# Substitutions in a nanobody against the loader and inhibitor of G40P protein

The target was the loader and inhibitor of G40P protein: MDSTEIISQLIQRRKDLHPDDPAIQEIWNEMVEVLKDNEEKTISLFNSSSKEELYWLSEIFEDLSFEFQSKKLIDCLLELQEKSPDIDMEDDILYAKESMNNDQ

The starting nanobody was: EVQLVESGGGLVQPGGSLTLSCAASGFTFSIYSMAWYRQAPGKKRELVAGIGRSGRAIYMDSVKGRFTISRDNAKNSVYLQMNSLRAEDTAVYYCAARLPGGGSDESKYQYWGQGTLVTVSS

Folding the sequences together gives this model.
Amino acid sequence: MDSTEIISQLIQRRKDLHPDDPAIQEIWNEMVEVLKDNEEKTISLFNSSSKEELYWLSEIFEDLSFEFQSKKLIDCLLELQEKSPDIDMEDDILYAKESMNNDQ
Amino acid sequence: EVQLVESGGGLVQPGGSLTLSCAASGFTFSIYSMAWYRQAPGKKRELVAGIGRSGRAIYMDSVKGRFTISRDNAKNSVYLQMNSLRAEDTAVYYCAARLPGGGSDESKYQYWGQGTLVTVSS
């Protein structure tokens, strides 16, 4: 099963949980494990995601930024915010920026 | 059953320091983003500092370099170290919790404390 199909299934499982369900952390960990090994596929997935999918994926922007340490990812997230301002991912993107080493 | 209990507020001179603490109970603390907000009389409540699940922090511009937010997931606690205090920092300080993800405005914070008063006398 490719990463896009796995992520879609994980989003559905996340969607179905009560907000305070401790299983949420496990779902986040699984999403990160699926995505962390291939930044270019992760960016491609984000760029092809619906607004609904981005709403749920924004929960792990911080985690992925920590894993990738990549300005390219941050630039992708900023473009997604511009395309879909009604999702309002502003804080999640700020936390993602702060998860990088800021050596410049 | 959910509680966020702030402590550490009080009266301090300009240039002084205070440490605010917030003890959390009744929810899964480790999956929440935590924040300190403040509200001065006649002003809107504003974000002071936030801390994500990984321990990374964001700050409003006027407190950068003076305030430090931290969290201790083992103690279900979040802290705000406030240094070089100024009269403009006088406010009631609120601890707040939200799940990460869509929405940035304060209406997305599900749990709020009662607040602790910080007064910086000139």
């Amino acid at each position: 099963m490719d990463s896009t199909e796995i992520i879609s299934q994980l989003i559905q499982r996340r969607k179905d949980l009560h907000p305070d369900d401790p299983a949420i952390q496990e779902i986040w960990n699984e999403m990160v494990e699926v995505l962390k090994d291939n930044e270019e596929k992760t960016i491609s997935l984000f760029n092809s995601s619906s607004k609904e999918e981005l709403y749920w994926l924004s929960e792990i922007f911080e985690d992925l930024s920590f894993e990738f340490q990549s300005k390219k990812l941050i630039d992708c997230l900023l473009e997604l915010q511009e395309k879909s301002p009604d999702i309002d991912m502003e804080d999640d993107i700020l936390y993602a920026k702060e998860s990088m080493n800021n050596d410049q | 059953e959910v509680q966020l209990v702030e402590s550490g507020g009080g009266l301090v001179q300009p240039g002084g320091s205070l440490t605010l603490s917030c003890a959390a109970s009744g929810f899964t603390f480790s999956i929440y983003s935590m924040a300190w907000y403040r509200q001065a009389p006649g002003k809107k409540r504003e974000l002071v500092a936030g801390i994500g699940r990984s321990g990374r922090a964001i700050y409003m511009d006027s407190v950068k370099g003076r305030f430090t937010i931290s969290r201790d997931n083992a103690k279900n606690s979040v802290y705000l170290q406030m240094n070089s205090l100024r009269a403009e920092d006088t406010a009631v300080y609120y601890c707040a919790a939200r799940l990460p993800g869509g929405g940035s405005d304060e209406s997305k914070y599900q749990y709020w404390g009662q607040g602790t008063l910080v007064t910086v006398s000139s």

All structures and binding effects here were predicted computationally, not observed in experiments. Numbering is sequential along each chain rather than by an antibody scheme, and residues belong to the nanobody unless marked as the target's.

The site was acidic and mostly helical. CDR1 lay against target D20, Q25 and W28. CDR2 reached target E62 and Y95, with R53 forming a salt bridge to target D63, while CDR3 hydrogen-bonded to target S58, D88 and D92. Each step was compared with the baseline, the best design up to that point.

## Step 1: R56Y

R56 in CDR2 rested against target E98 and S99. For predicted binding, tyrosine was harmful and was dropped. The variant could not be placed reliably, so the cause stayed unclear, though a rigid ring may have fitted less easily than a flexible cation.

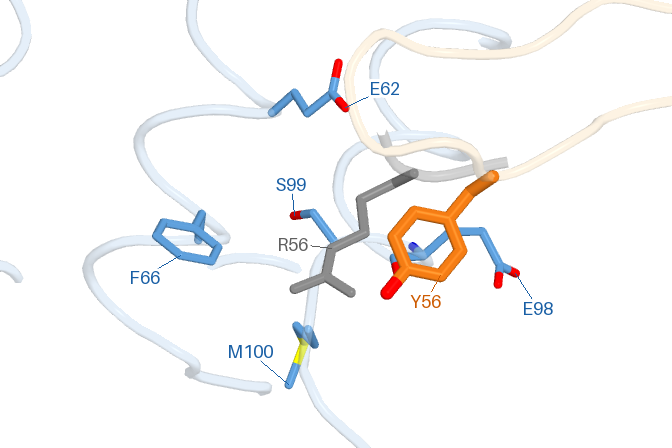
R56Y is shown with the old side chain gray, the new one orange, and target residues including E98 and S99 blue. Here and below, any dashes link polar atoms that lie close in one sampled model; the text counts only contacts that most of the models share.

## Step 2: I31M, I58T and G101A

I31 contacted target I24, Q25 and W28, I58 lay on target L94 and Y95, and the G101 backbone hydrogen-bonded to target D92. According to the model, the trio likely diminished binding greatly, and it was discarded. No trustworthy structure emerged. Lost hydrophobic contact or a constrained loop was plausible, but no single substitution could be blamed.

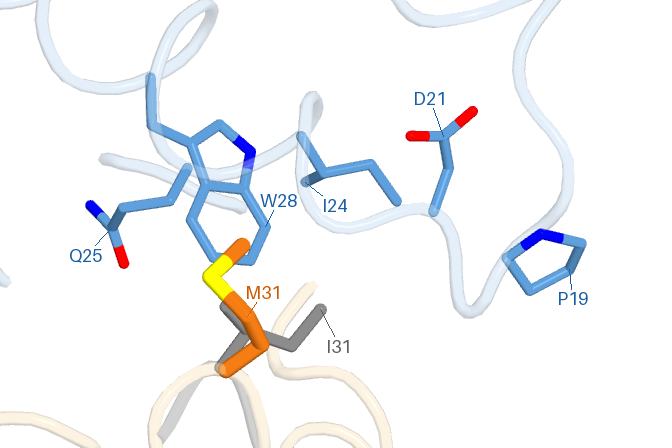
I31M is overlaid on the earlier pose, beside target I24, Q25 and W28.

## Step 3: G50K

G50 in CDR2 only grazed target Y95. With lysine there, predicted affinity held, and the baseline stayed. K50 contacted target Y95 and formed a salt bridge with target D91, while I51 lost its backbone hydrogen bond to target Y95. The cost of desolvating the charges may have offset the new pairing.

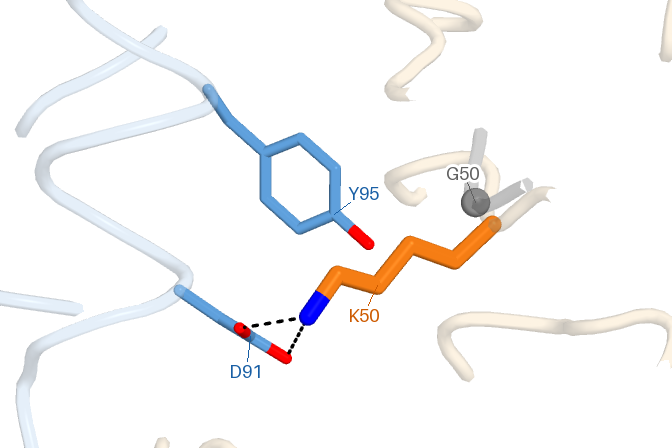
G50K is shown with target D91 and Y95.

## Step 4: I31L

Leucine replaced I31, which sat against target I24, Q25 and W28. Computed affinity was maintained, so isoleucine remained. L31 still touched target Q25 and W28 and exchanged target I24 for D20, suggesting that the isomers served about equally.

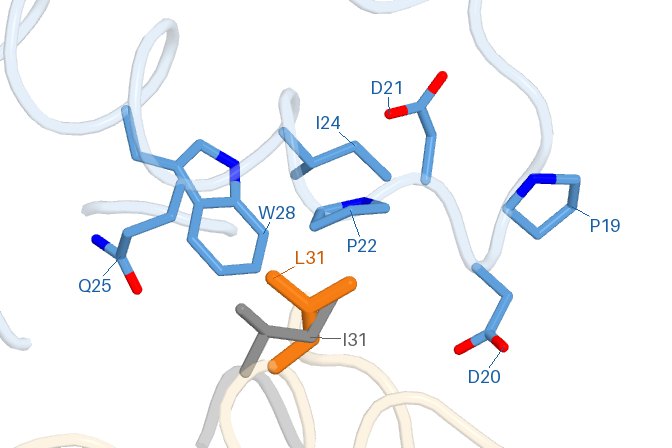
I31L is shown among target D20, I24, Q25 and W28.

## Step 5: Y32F, A57F and G101S

Y32 hydrogen-bonded to target D20, A57 brushed target E98, and the G101 backbone bonded to target D92. The combination was harmful to modelled binding and was set aside. Its placement was too uncertain to interpret. Phenylalanine lacks tyrosine's bonding hydroxyl, but either other substitution could also have been responsible.

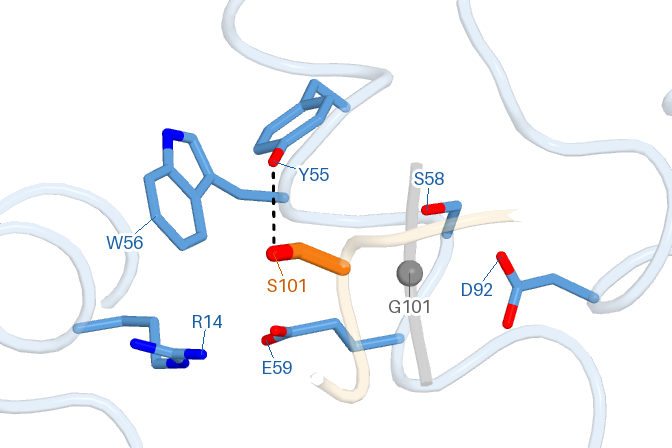
G101S is shown near target S58, E59 and D92.

## Step 6: I31N, S33I and S54V

I31 lay against target I24, Q25 and W28, S33 scarcely reached target Y95, and S54 bonded to target E62 through both backbone and hydroxyl. The model indicated that these substitutions likely enhanced binding, and they became the baseline.

N31 stayed on target W28 and hydrogen-bonded to target Q25 and the backbone of target P19 and D21. I33 packed against target Y95. V54 kept the backbone bond and contacted target E62, D63 and F66, while the G55 and R56 backbones also bonded to target E62. Better nonpolar coverage probably helped, although this step did not separate the contributions.

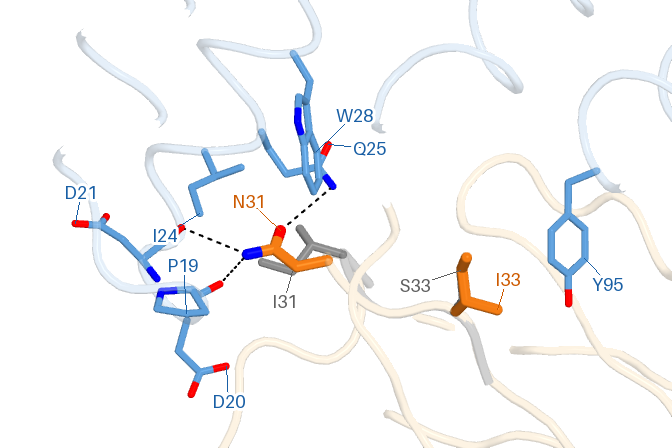
I31N and S33I are shown with target P19, Q25, W28 and Y95.

## Step 7: P100I

P100 in CDR3 nestled against target W28 and E59. As a result of the substitution, predicted affinity decreased, and proline stayed. I100 touched only target E59, and G103 and S104 lost backbone bonds to target D88. Proline may have both covered the tryptophan and held the loop in shape.

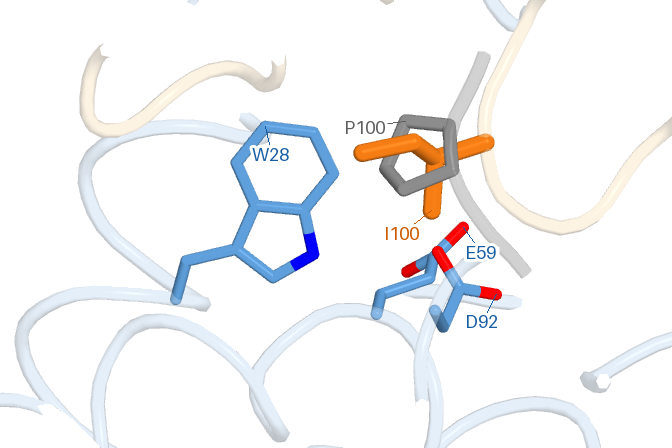
P100I is shown with target W28, E59 and D92.

## Step 8: V54Y

Tyrosine replaced V54, which contacted target E62, D63 and F66. Computed affinity improved, and Y54 was carried forward. It preserved those contacts and added a hydrogen bond to target D63. Elsewhere, R98 gained a salt bridge to target D92 and T28 lost its hold on target D20 and P22. A ring bearing a hydroxyl seemed well suited to this aromatic and acidic patch.

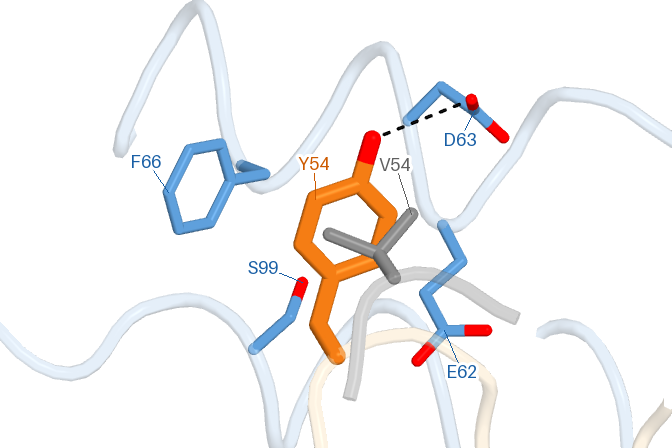
V54Y is shown with target E62, D63, F66 and S99.

## Step 9: G103R

G103 made a backbone-to-backbone hydrogen bond with target D88. For predicted binding, arginine was inconsequential and was not adopted. It paired with target E59 and bonded to target Y55, but approached the positive target R14, while S104 lost contacts with target D88 and D91. Gains and losses apparently cancelled.

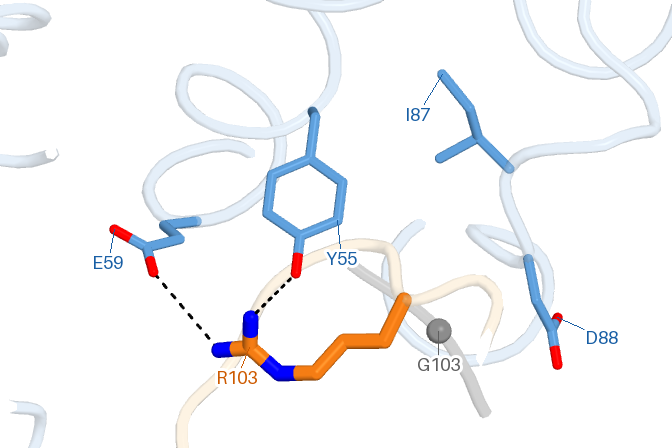
G103R is shown near target Y55, E59 and D88.

## Step 10: Y111H

Y111 in CDR3 hydrogen-bonded to target D20. By the model's account, histidine likely had no effect on binding, and the baseline stood. The shorter side chain hardly reached target D20, suggesting that this bond contributed little.

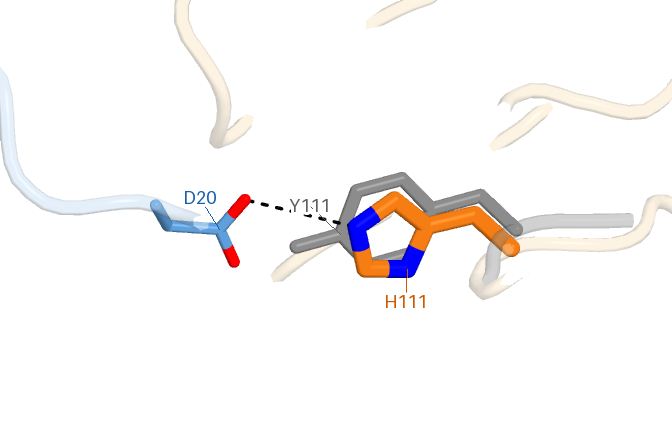
Y111H is shown beside target D20.

## Step 11: R56G

R56 now leaned on target E98, bonded to its backbone and formed a salt bridge with target D103. With glycine, predicted affinity increased, giving a new baseline. G56 only skimmed the target and I51 lost its bond to target Y95, but R53 gained a salt bridge to target E62. Removing the side chain may have let CDR2 settle more comfortably.

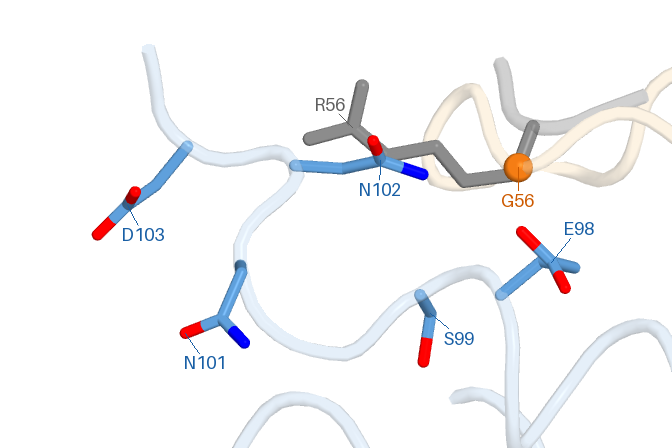
R56G is shown with target E98, S99, N102 and D103.

## Step 12: I33G

Glycine replaced I33, which sat on target Y95. Computed affinity worsened sharply, so isoleucine was retained. G33 made no lasting contact, and S104 lost interactions with target D88 and D91. Covering that tyrosine appeared important, though glycine may also have loosened CDR1.

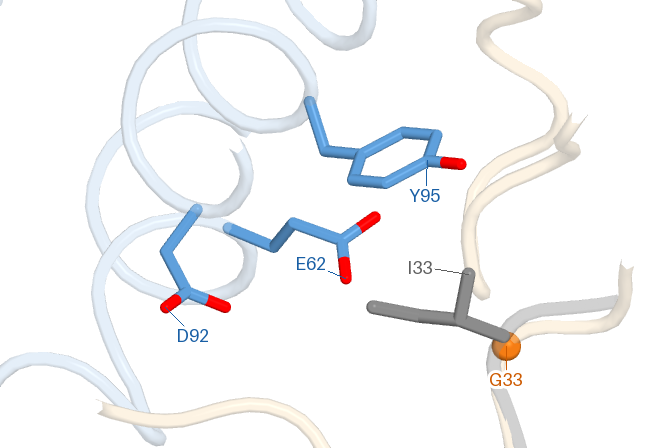
I33G is shown with target E62, D92 and Y95.

## Step 13: G102D

The G102 backbone bonded to target S58 and D92. Aspartate was inconsequential for modelled binding and was not kept. It sat near the like-charged target E59, and both the R53 bridge to target E62 and the G103 bond to target D88 disappeared. The contacts did not explain this tolerance.

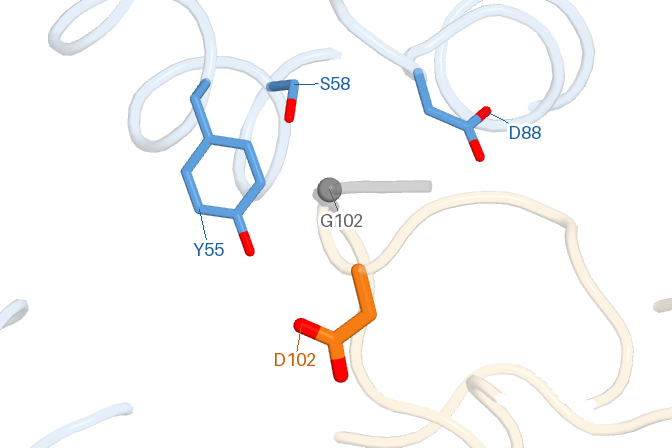
G102D is shown near target Y55, S58 and D88.

## Step 14: G56Y

G56 lightly touched target Y95, E98 and N102. The model suggested that tyrosine likely diminished binding, so glycine stayed. Y56 pressed against target E98 and S99, and I51 regained its bond to target Y95. The added contact may have come at the cost of a loop shape that glycine allowed.

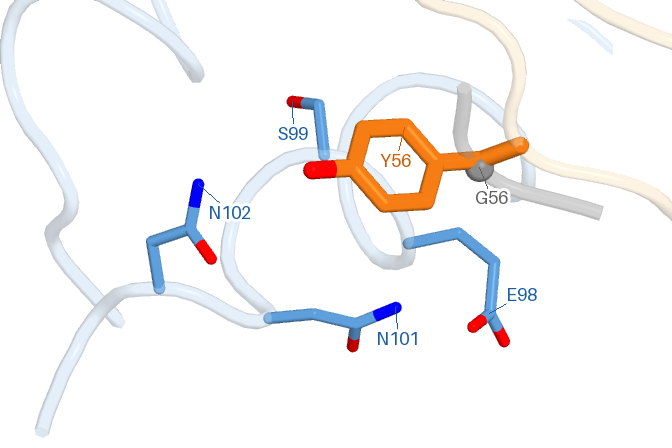
G56Y is shown with target E98, S99 and N102.

## Step 15: I33G, G56N and A57F

I33 covered target Y95, while G56 and A57 made only glancing contact around target E98. Following these substitutions, predicted affinity fell steeply, and the baseline was unchanged. N56 bonded to target E62 and S99 and F57 reached target N102 and Q104, but G33 had no stable partner. The nanobody shifted, and R53 and Y54 lost contacts with target E62. Since I33G alone had caused a large drop, it could have accounted for this one.

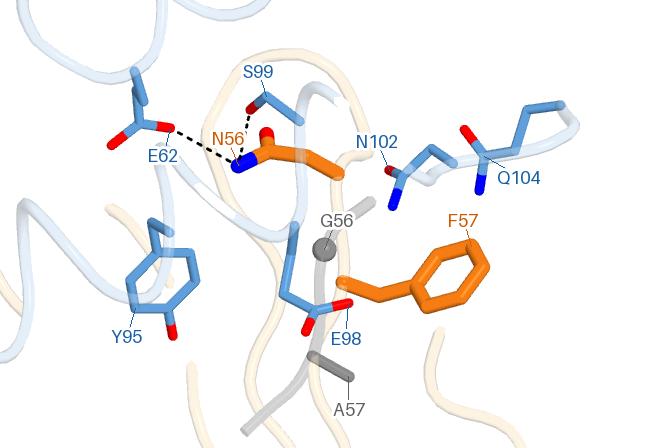
G56N and A57F are shown with target E62, S99, N102 and Q104.

## Step 16: G56H

Histidine replaced G56, which skirted target Y95, E98 and N102. Computed affinity worsened, and the substitution was dropped. H56 lay against target E98 and S99 and bonded to the target E98 backbone, and the I51 bond to target Y95 returned. As with arginine and tyrosine, accommodating the side chain seemed to cost more than its contacts repaid.

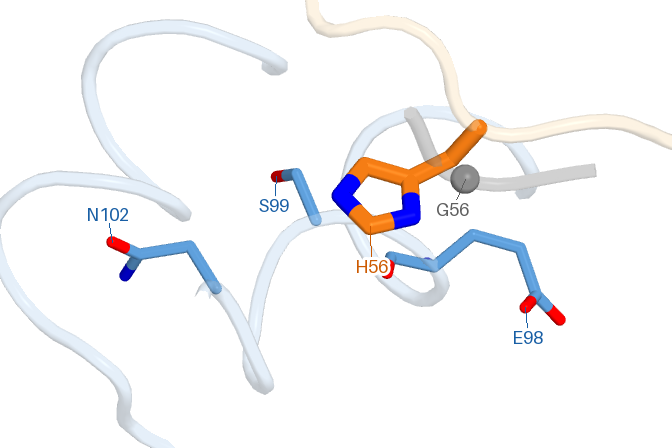
G56H is shown with target E98, S99 and N102.

## The design with I31N, S33I, S54Y and R56G

The best design came from step 11. It had a confidently modelled interface and was predicted to bind far better than the start.

Its sequence was: EVQLVESGGGLVQPGGSLTLSCAASGFTFSNYIMAWYRQAPGKKRELVAGIGRYGGAIYMDSVKGRFTISRDNAKNSVYLQMNSLRAEDTAVYYCAARLPGGGSDESKYQYWGQGTLVTVSS

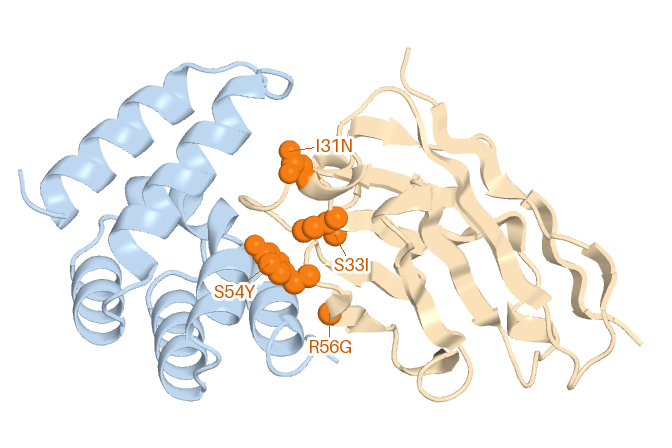
The final complex is shown with the target pale blue, the nanobody pale orange, and side chains differing from the start as orange spheres.

## What the predictions favored

The predictions favored a hydrophobic side chain at 33 over target Y95, tyrosine at 54 against target E62, D63 and F66, glycine at 56, and proline at 100 beside target W28. The best design also placed N31 on target W28, I58 on target Y95, R53 and R98 against target acids, and the backbone of 101–104 along target S58, D88 and D92, although the value of each was not established.

The substitutions to avoid were glycine at 33, bulky residues at 56 and isoleucine at 100. Replacing G101 was suspect, but was tested only in combinations. Single substitutions at 31, 50, 102, 103 and 111 were tolerated without benefit. Even on this acidic surface, adding positive residues and salt bridges did not by itself improve predicted binding.